# Side-chain changes in a nanobody designed against a DUF7660 family protein

The target was a DUF7660 family protein from *Pelagicoccus* sp. SDUM812003.

Target sequence: MTTEHIQSKDDLVAHLGMIRSDFEKNGSNWENESLPNYLEAFQAFLEATESYYKNRKENIDEVNTWRVIADCFSAARIYE

Starting nanobody, numbered sequentially along the chain: QVQLQESGGGLVQPGGSLRLSCAASGDDFDLYFMGWYRQAPGHQRELVAVKLAEGISRYTESVKGRFTISRDNARKMVYLQMNSLKPEDTAVYYCNAVNALSVLSRPEEYEYWGQGTQVTVSS

A model of the two together, with the target as the first chain:
């Protein structure tokens, strides 16, 4: 439903392009605009991914790793 | 918020073609995955096609080679070209938009649906 369509390396590459475009257009809406803050948020969300997917009735062992990484990049914009 | 309106459905003979259109309104159209789903009576709504990015499309197996999804970001339009139609393609077809960056968002804030357009392939 949400990011479940992200299944491959090429999908992740395209996703990063979308994130870059979002920063260029809407970067002032990002909670984590600086690189240090963004990396901290990425780290924190990555640590939380098992719980995140479990709350959505998904087992992280069955979630595509490219999708997990894409979700981390997206979450890092606003996670805290 | 995004509003979606489908058009182009109708009655067609087996082997025929239709082109569905979806007009979107709202900001940041280029940040959405755009897709087509369908629902036949008594069945769950199923994915037909999704356009993840320029050059990246996915299709359910039963429509590969027959259907083509495309989008025009400047006009905020999404299309589904449906060729070689079969009676089993009969369904209501829904346009769908999902904010590709929507992790941590509530569903009502990241996913939008049209009202649907009927496609009927008569045997």
């Amino acid at each position: 439903m949400t990011t479940e369509h992200i299944q491959s390396k090429d999908d992740l590459v395209a996703h990063l392009g979308m994130i870059r475009s979002d920063f260029e257009k809407n970067g002032s809406n990002w909670e984590n605009e600086s690189l240090p803050n963004y990396l901290e948020a990425f780290q924190a969300f990555l640590e939380a991914t098992e719980s995140y997917y479990k709350n959505r009735k998904e087992n992280i062992d069955e979630v595509n790793t490219w999708r997990v990484i894409a979700d981390c990049f997206s979450a890092a914009r606003i996670y805290e | 918020q995004v509003q979606l309106q489908e058009s182009g459905g109708g009655l067609v003979q087996p082997g025929g073609s239709l082109r569905l259109s979806c007009a979107a309104s709202g900001d940041d159209f280029d940040l959405y995955f755009m897709g087509w789903y369908r629902q036949a009576p008594g069945h769950q709504r199923e994915l037909v096609a999704v356009k993840l990015a320029e050059g990246i499309s996915r299709y359910t197996e039963s429509v590969k080679g027959r259907f083509t999804i495309s989008r025009d970001n400047a006009r905020k339009m999404v299309y589904l070209q449906m060729n070689s139609l079969k009676p089993e393609d009969t369904a209501v077809y829904y346009c769908n938009a999902v904010n590709a960056l929507s992790v941590l968002s509530r569903p009502e804030e990241y996913e939008y649906w049209g009202q649907g357009t009927q496609v009927t392939v008569s045997s």

All structures and effects on binding described here came from computational prediction, not from laboratory measurement.

## CDR2 and the CDR3 leucines

Trial 1, I56R+R58Y, underperformed the starting design in silico. In CDR2, Ile56 had rested against the target's Asp10, and Arg58 had formed a salt bridge with its Asp11. The variant could not be placed reliably on the target. Tyrosine cannot supply the charge that paired with Asp11, and a new arginine at position 56 may have been unable to compensate.

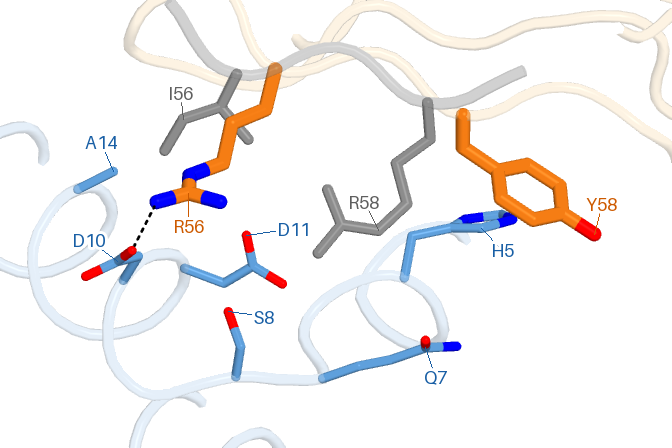
I56R+R58Y near the target's His5, Gln7, Asp10 and Asp11, with old side chains in gray, new ones in orange and target residues in blue. Throughout, dashed lines are the polar contacts of just the one model drawn; the text goes by what most predictions agree on, which may be fewer bonds.

In trial 2, L31W+L104V, predicted affinity decreased. Leu31 of CDR1 had lain against the target's Met18 and Asp22, while Leu104 of CDR3 had reached a largely hydrophobic group of target residues: Phe45, Tyr52, Ala75, Ile78 and Tyr79. No dependable binding arrangement emerged. Tryptophan may have been too bulky for the first site, or valine too short for the second.

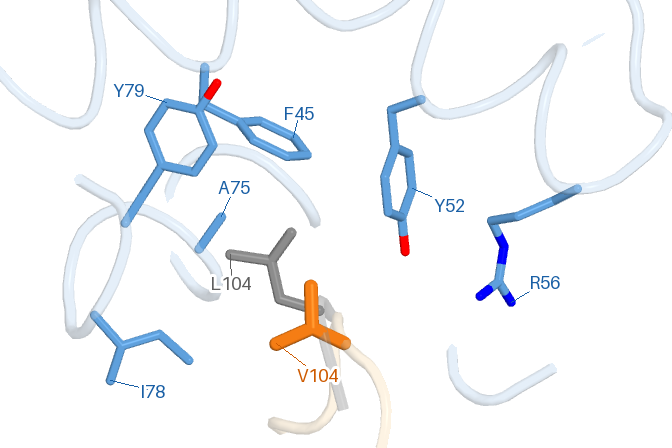
L104V among the target's Phe45, Tyr52, Ala75, Ile78 and Tyr79.

The predicted effect of V50F+L104Q in trial 3 was negative. Val50 of CDR2 had touched the target's His5, where a phenyl ring would need more room. Glutamine, meanwhile, brought a polar amide to the nonpolar site of Leu104. Either mismatch could explain why the model found no convincing complex.

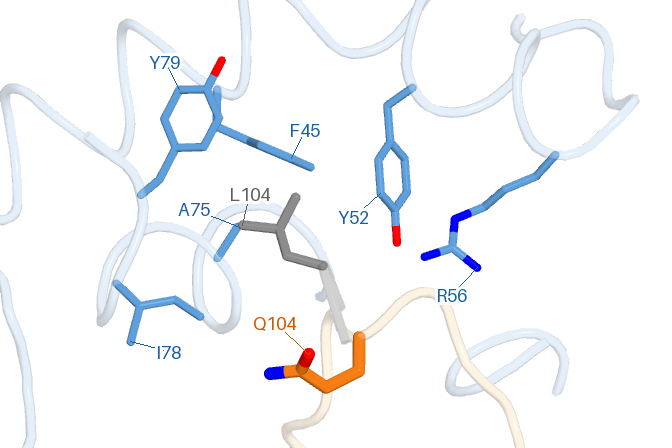
L104Q with the target's Phe45, Tyr52, Ile78 and Tyr79.

Trial 4, D28G+L101V, was predicted to destabilize the complex, whose geometry became uncertain. Asp28 of CDR1 had only grazed the target's Lys25 and Asn26. Leu101 of CDR3, by contrast, had fitted against the target's Met18, Ile19, Asp22 and Arg77, with a backbone hydrogen bond to Arg77. Shortening this well-engaged side chain seemed the likelier cause.

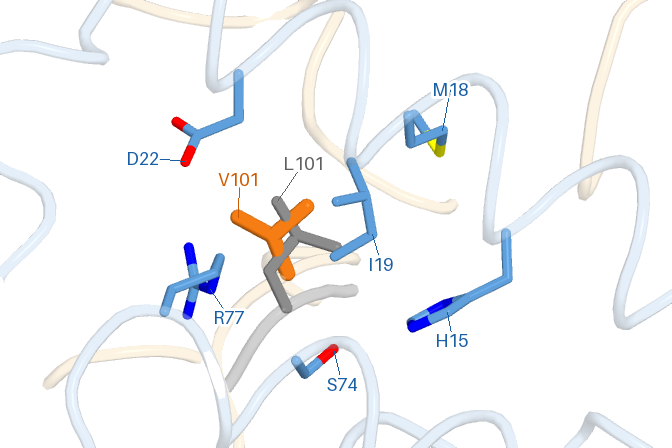
L101V beside the target's Met18, Ile19, Asp22 and Arg77.

R58I+L104I also underperformed in silico in trial 5, again without a well-defined complex. It removed the charge facing the target's Asp11 and moved the branch point of binder residue 104 closer to the backbone. Isoleucine is as hydrophobic as leucine, so any cost at that position probably reflected shape. The starting nanobody remained the best design so far.

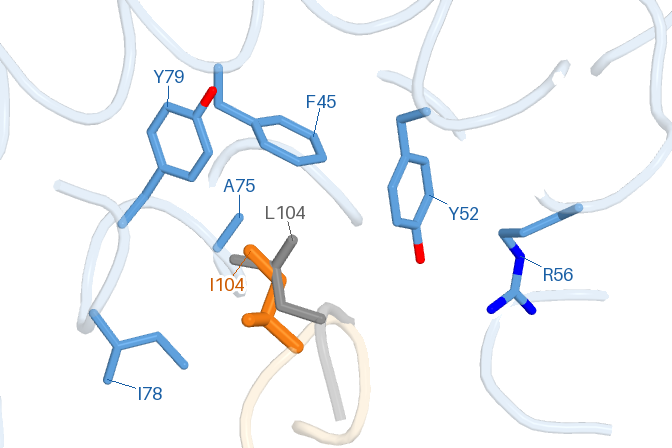
L104I among the target's Phe45, Tyr52, Ala75 and Ile78.

## CDR1 and the surface around target Met18

With D30Y+F33Y in trial 6, predicted affinity increased, and both changes were carried forward. In CDR1, Tyr30 exchanged a salt bridge to the target's Lys25 for packing against Ser21 and Lys25. Phe33 had touched the target's His5, Ile6 and Met18; Tyr33 kept Met18 and hydrogen-bonded to His15. Binder Leu101 also reached His15, while Leu31 lost contact with Met18 and Leu104 with Phe45. The added hydroxyl at position 33 plausibly helped by finding a polar partner, but neither change was tested alone.

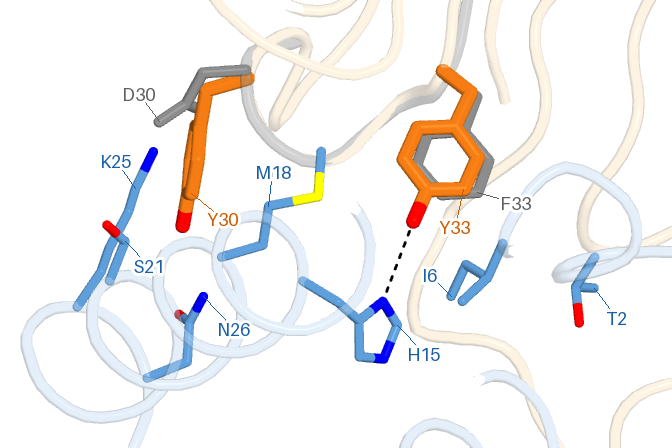
D30Y+F33Y near the target's His15, Met18, Ser21 and Lys25.

Trial 7, L52M+Y110H, left predicted affinity essentially unchanged and was not retained. Met52 in CDR2 preserved leucine's contacts with the target's His5 and Asp11 and extended to Ile6, and binder Leu104 regained Phe45. In CDR3, His110 did not maintain tyrosine's contact with the target's Thr2. These gains and losses may have cancelled.

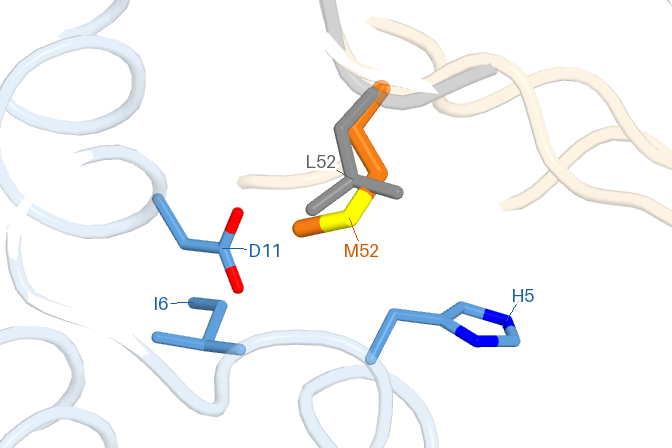
L52M beside the target's His5, Ile6 and Asp11.

Y33R+E111M, in trial 8, was predicted to destabilize the complex severely, and no trustworthy structure resulted. Glu111 of CDR3 had merely brushed the target's Met1, so suspicion fell mainly on the loss of Tyr33. A flexible, charged arginine would be a poor substitute for a ring that both covered the target's Met18 and hydrogen-bonded to its His15.

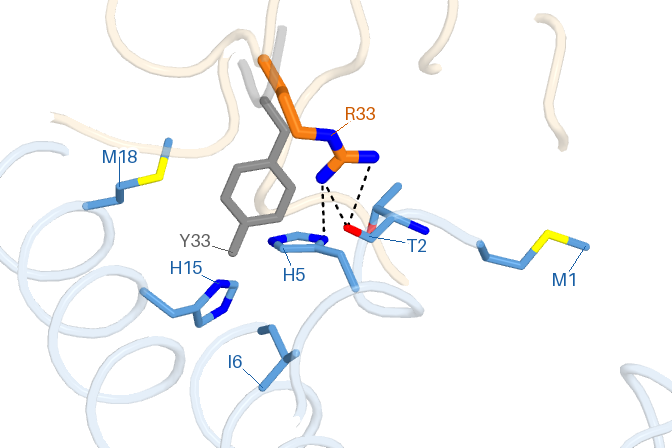
Y33R near the target's His5, Ile6, His15 and Met18.

In trial 9, L31Y+L101E+S102Y+E111M had a strongly negative predicted effect, leaving the nanobody's position unresolved. Leu31 had contacted the target's Asp22, while Ser102 and Glu111 had only skimmed its N-terminus. Glutamate at position 101 would put a negative charge against the target's nonpolar Met18 and Ile19 and close to its acidic Asp22. This was a plausible cause, though the four changes could not be separated.

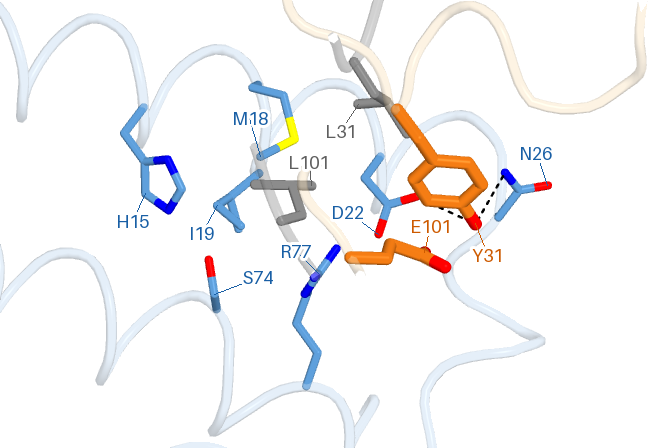
L31Y+L101E with the target's Met18, Ile19, Asp22 and Arg77.

Trial 10, L31Y+S102A, outperformed the best design so far in silico and replaced it. Where leucine had met only the target's Asp22, Tyr31 spread across Met18, Ser21 and Asp22 and hydrogen-bonded to the Asp22 backbone. Ala102, like the serine before it, scarcely reached the target's Thr2. Nearby packing shifted: binder Tyr30 moved from Lys25 toward Met18, Ile56 gained Asp11, and Leu101 lost His15 and Ile19. The broader coverage by Tyr31 was the likelier benefit, which suggested that the other changes had been responsible for the outcome of trial 9.

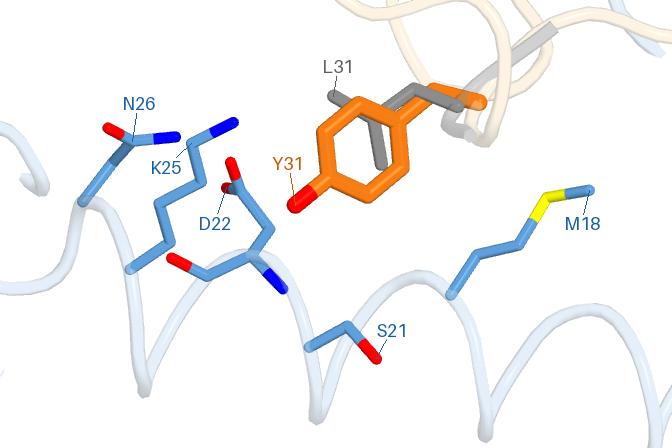
L31Y beside the target's Met18, Ser21 and Asp22.

Predicted affinity decreased sharply with D28E+L101P in trial 11, and the model settled on no clear arrangement. Binder Asp28 had no persistent contact at this stage, whereas Leu101 lay against the target's Met18 and Asp22 and hydrogen-bonded through its backbone to Arg77. Proline lacks leucine's reach, has no backbone NH and constrains the loop, any of which could have disrupted this site.

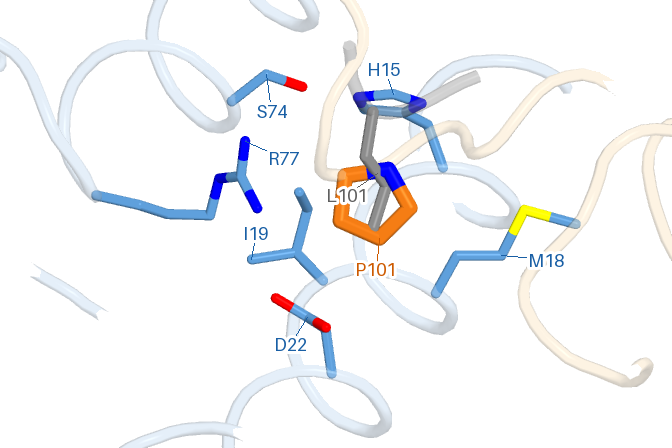
L101P near the target's Met18, Asp22 and Arg77.

## The flanks of CDR3, CDR1 and CDR2

The single change N99K in trial 12 was predicted to stabilize the complex and was kept. Like asparagine, Lys99 in CDR3 had only marginal contact with the target's Thr2, so its own contacts did not explain the gain. Binder Tyr33 now packed against the target's His15, and Leu101 recovered His15 and Ile19, suggesting an indirect effect on loop conformation.

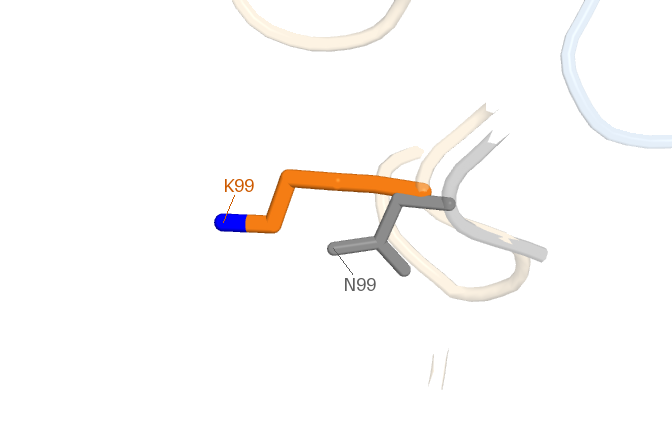
N99K, with no target residue close enough to be drawn.

Y30F made no appreciable difference to predicted affinity in trial 13, so Tyr30 stayed. The tyrosine had by then only a glancing approach to the target's Met18 and Ser21, and phenylalanine settled against Met18. The hydroxyl apparently contributed little.

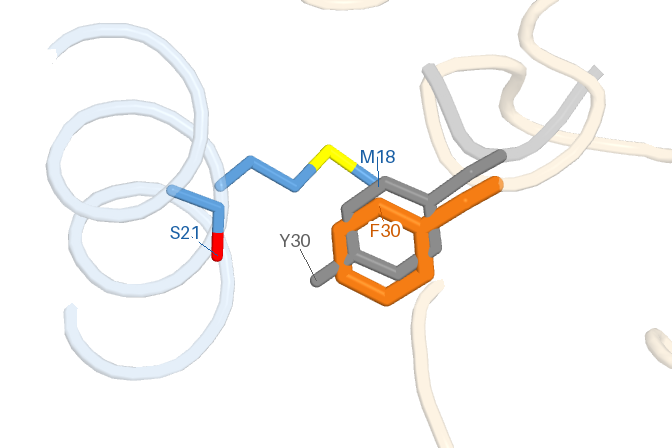
Y30F beside the target's Met18 and Ser21.

For Y30E+G55D+S105A+E111D in trial 14, the predicted effect was positive, and all four changes were adopted. Glu30 replaced the loosely engaged ring with a salt bridge to the target's Lys25. Positions 55 and 111 made no lasting target contact before or after, and position 105 stayed at the fringe of the target's Arg56. Binder Ala100 gained a backbone hydrogen bond to the target's Thr2. The salt bridge may have helped, but it was not isolated, and trial 6 had shown that a design could improve while losing that pairing.

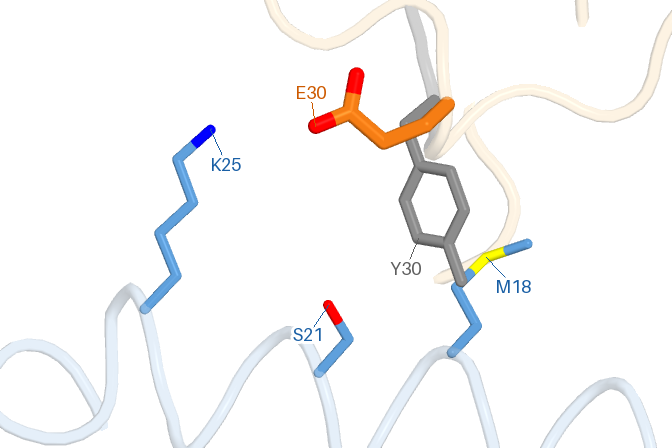
Y30E near the target's Met18, Ser21 and Lys25.

Trial 15, R58K+A100L, underperformed by a wide margin in silico and yielded no credible complex. Besides its salt bridge to the target's Asp11, Arg58 had been hydrogen-bonding to Gln7 and the His5 backbone. Lysine retains the charge but lacks the branched guanidinium group suited to such a network. Leucine may also have crowded the target's Met18, where the small Ala100 had fitted.

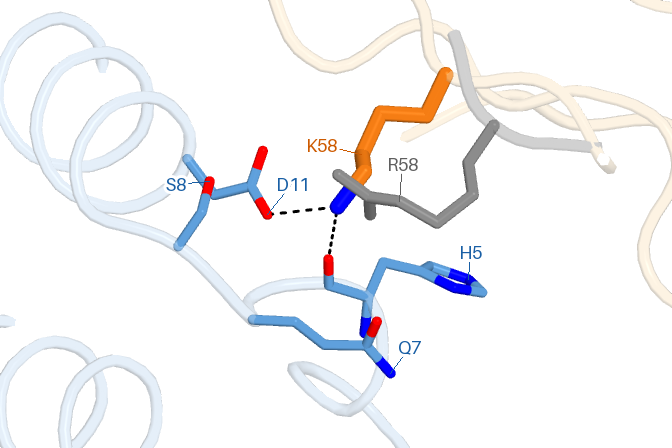
R58K with the target's His5, Gln7, Ser8 and Asp11.

In trial 16, Y31F+V98I increased predicted affinity and was retained. Phe31 gave up the hydrogen bonds that tyrosine was then making to the target's Ser21, but still covered Met18, Ser21 and Asp22 and added Lys25. In CDR3, the larger Ile98 kept valine's contact with the target's Thr2 and also reached Glu4. Wider packing at either position could have accounted for the improvement.

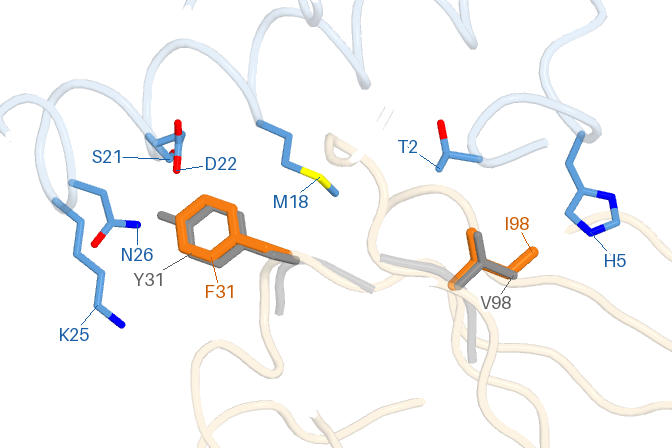
Y31F+V98I with the target's Thr2, Met18, Ser21, Asp22 and Lys25.

## The interface as a whole

The design from trial 16 was the best overall. It far outperformed the start in silico, with a confidently predicted interface, and carried D30E+L31F+F33Y+G55D+V98I+N99K+S102A+S105A+E111D.

Final sequence: QVQLQESGGGLVQPGGSLRLSCAASGDDFEFYYMGWYRQAPGHQRELVAVKLAEDISRYTESVKGRFTISRDNARKMVYLQMNSLKPEDTAVYYCNAIKALAVLARPEEYDYWGQGTQVTVSS

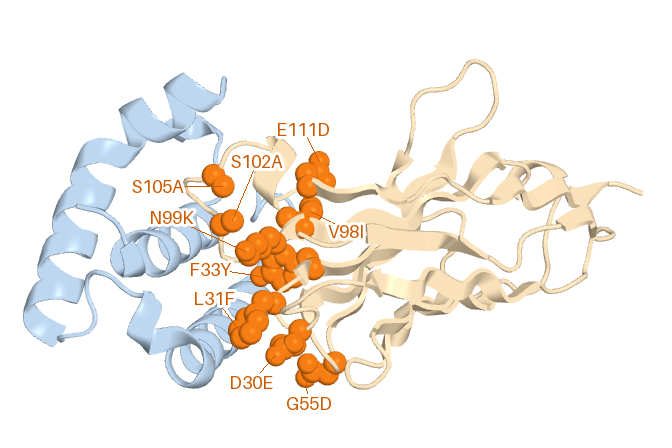
The final complex, with the target in pale blue, the binder in pale orange and side chains that differ from the start as orange spheres.

The predictions favored keeping hydrophobic anchors in CDR3: Leu101 against the target's Met18, Ile19 and Arg77, and Leu104 against its Phe45, Tyr52, Ile78 and Tyr79, with the untested Val103 alongside. In CDR2 they favored Arg58, which joined the target's His5, Gln7 and Asp11. In CDR1 they favored phenylalanine or tyrosine at position 31, over the target's Met18 to Asp22, and tyrosine at position 33, facing its His15. Isoleucine at position 98 suited the target's N-terminal segment, and Lys99 was preferred despite minimal direct contact. Position 30 accepted either an aromatic ring or an acid paired with the target's Lys25.

The predictions argued against replacing Arg58, even with lysine, and against shorter, β-branched, polar or proline substitutes for the two leucines. They also disfavored arginine at position 33 and added bulk at positions 50 and 100. Because each of these changes was tried together with others, these cautions remained inferences.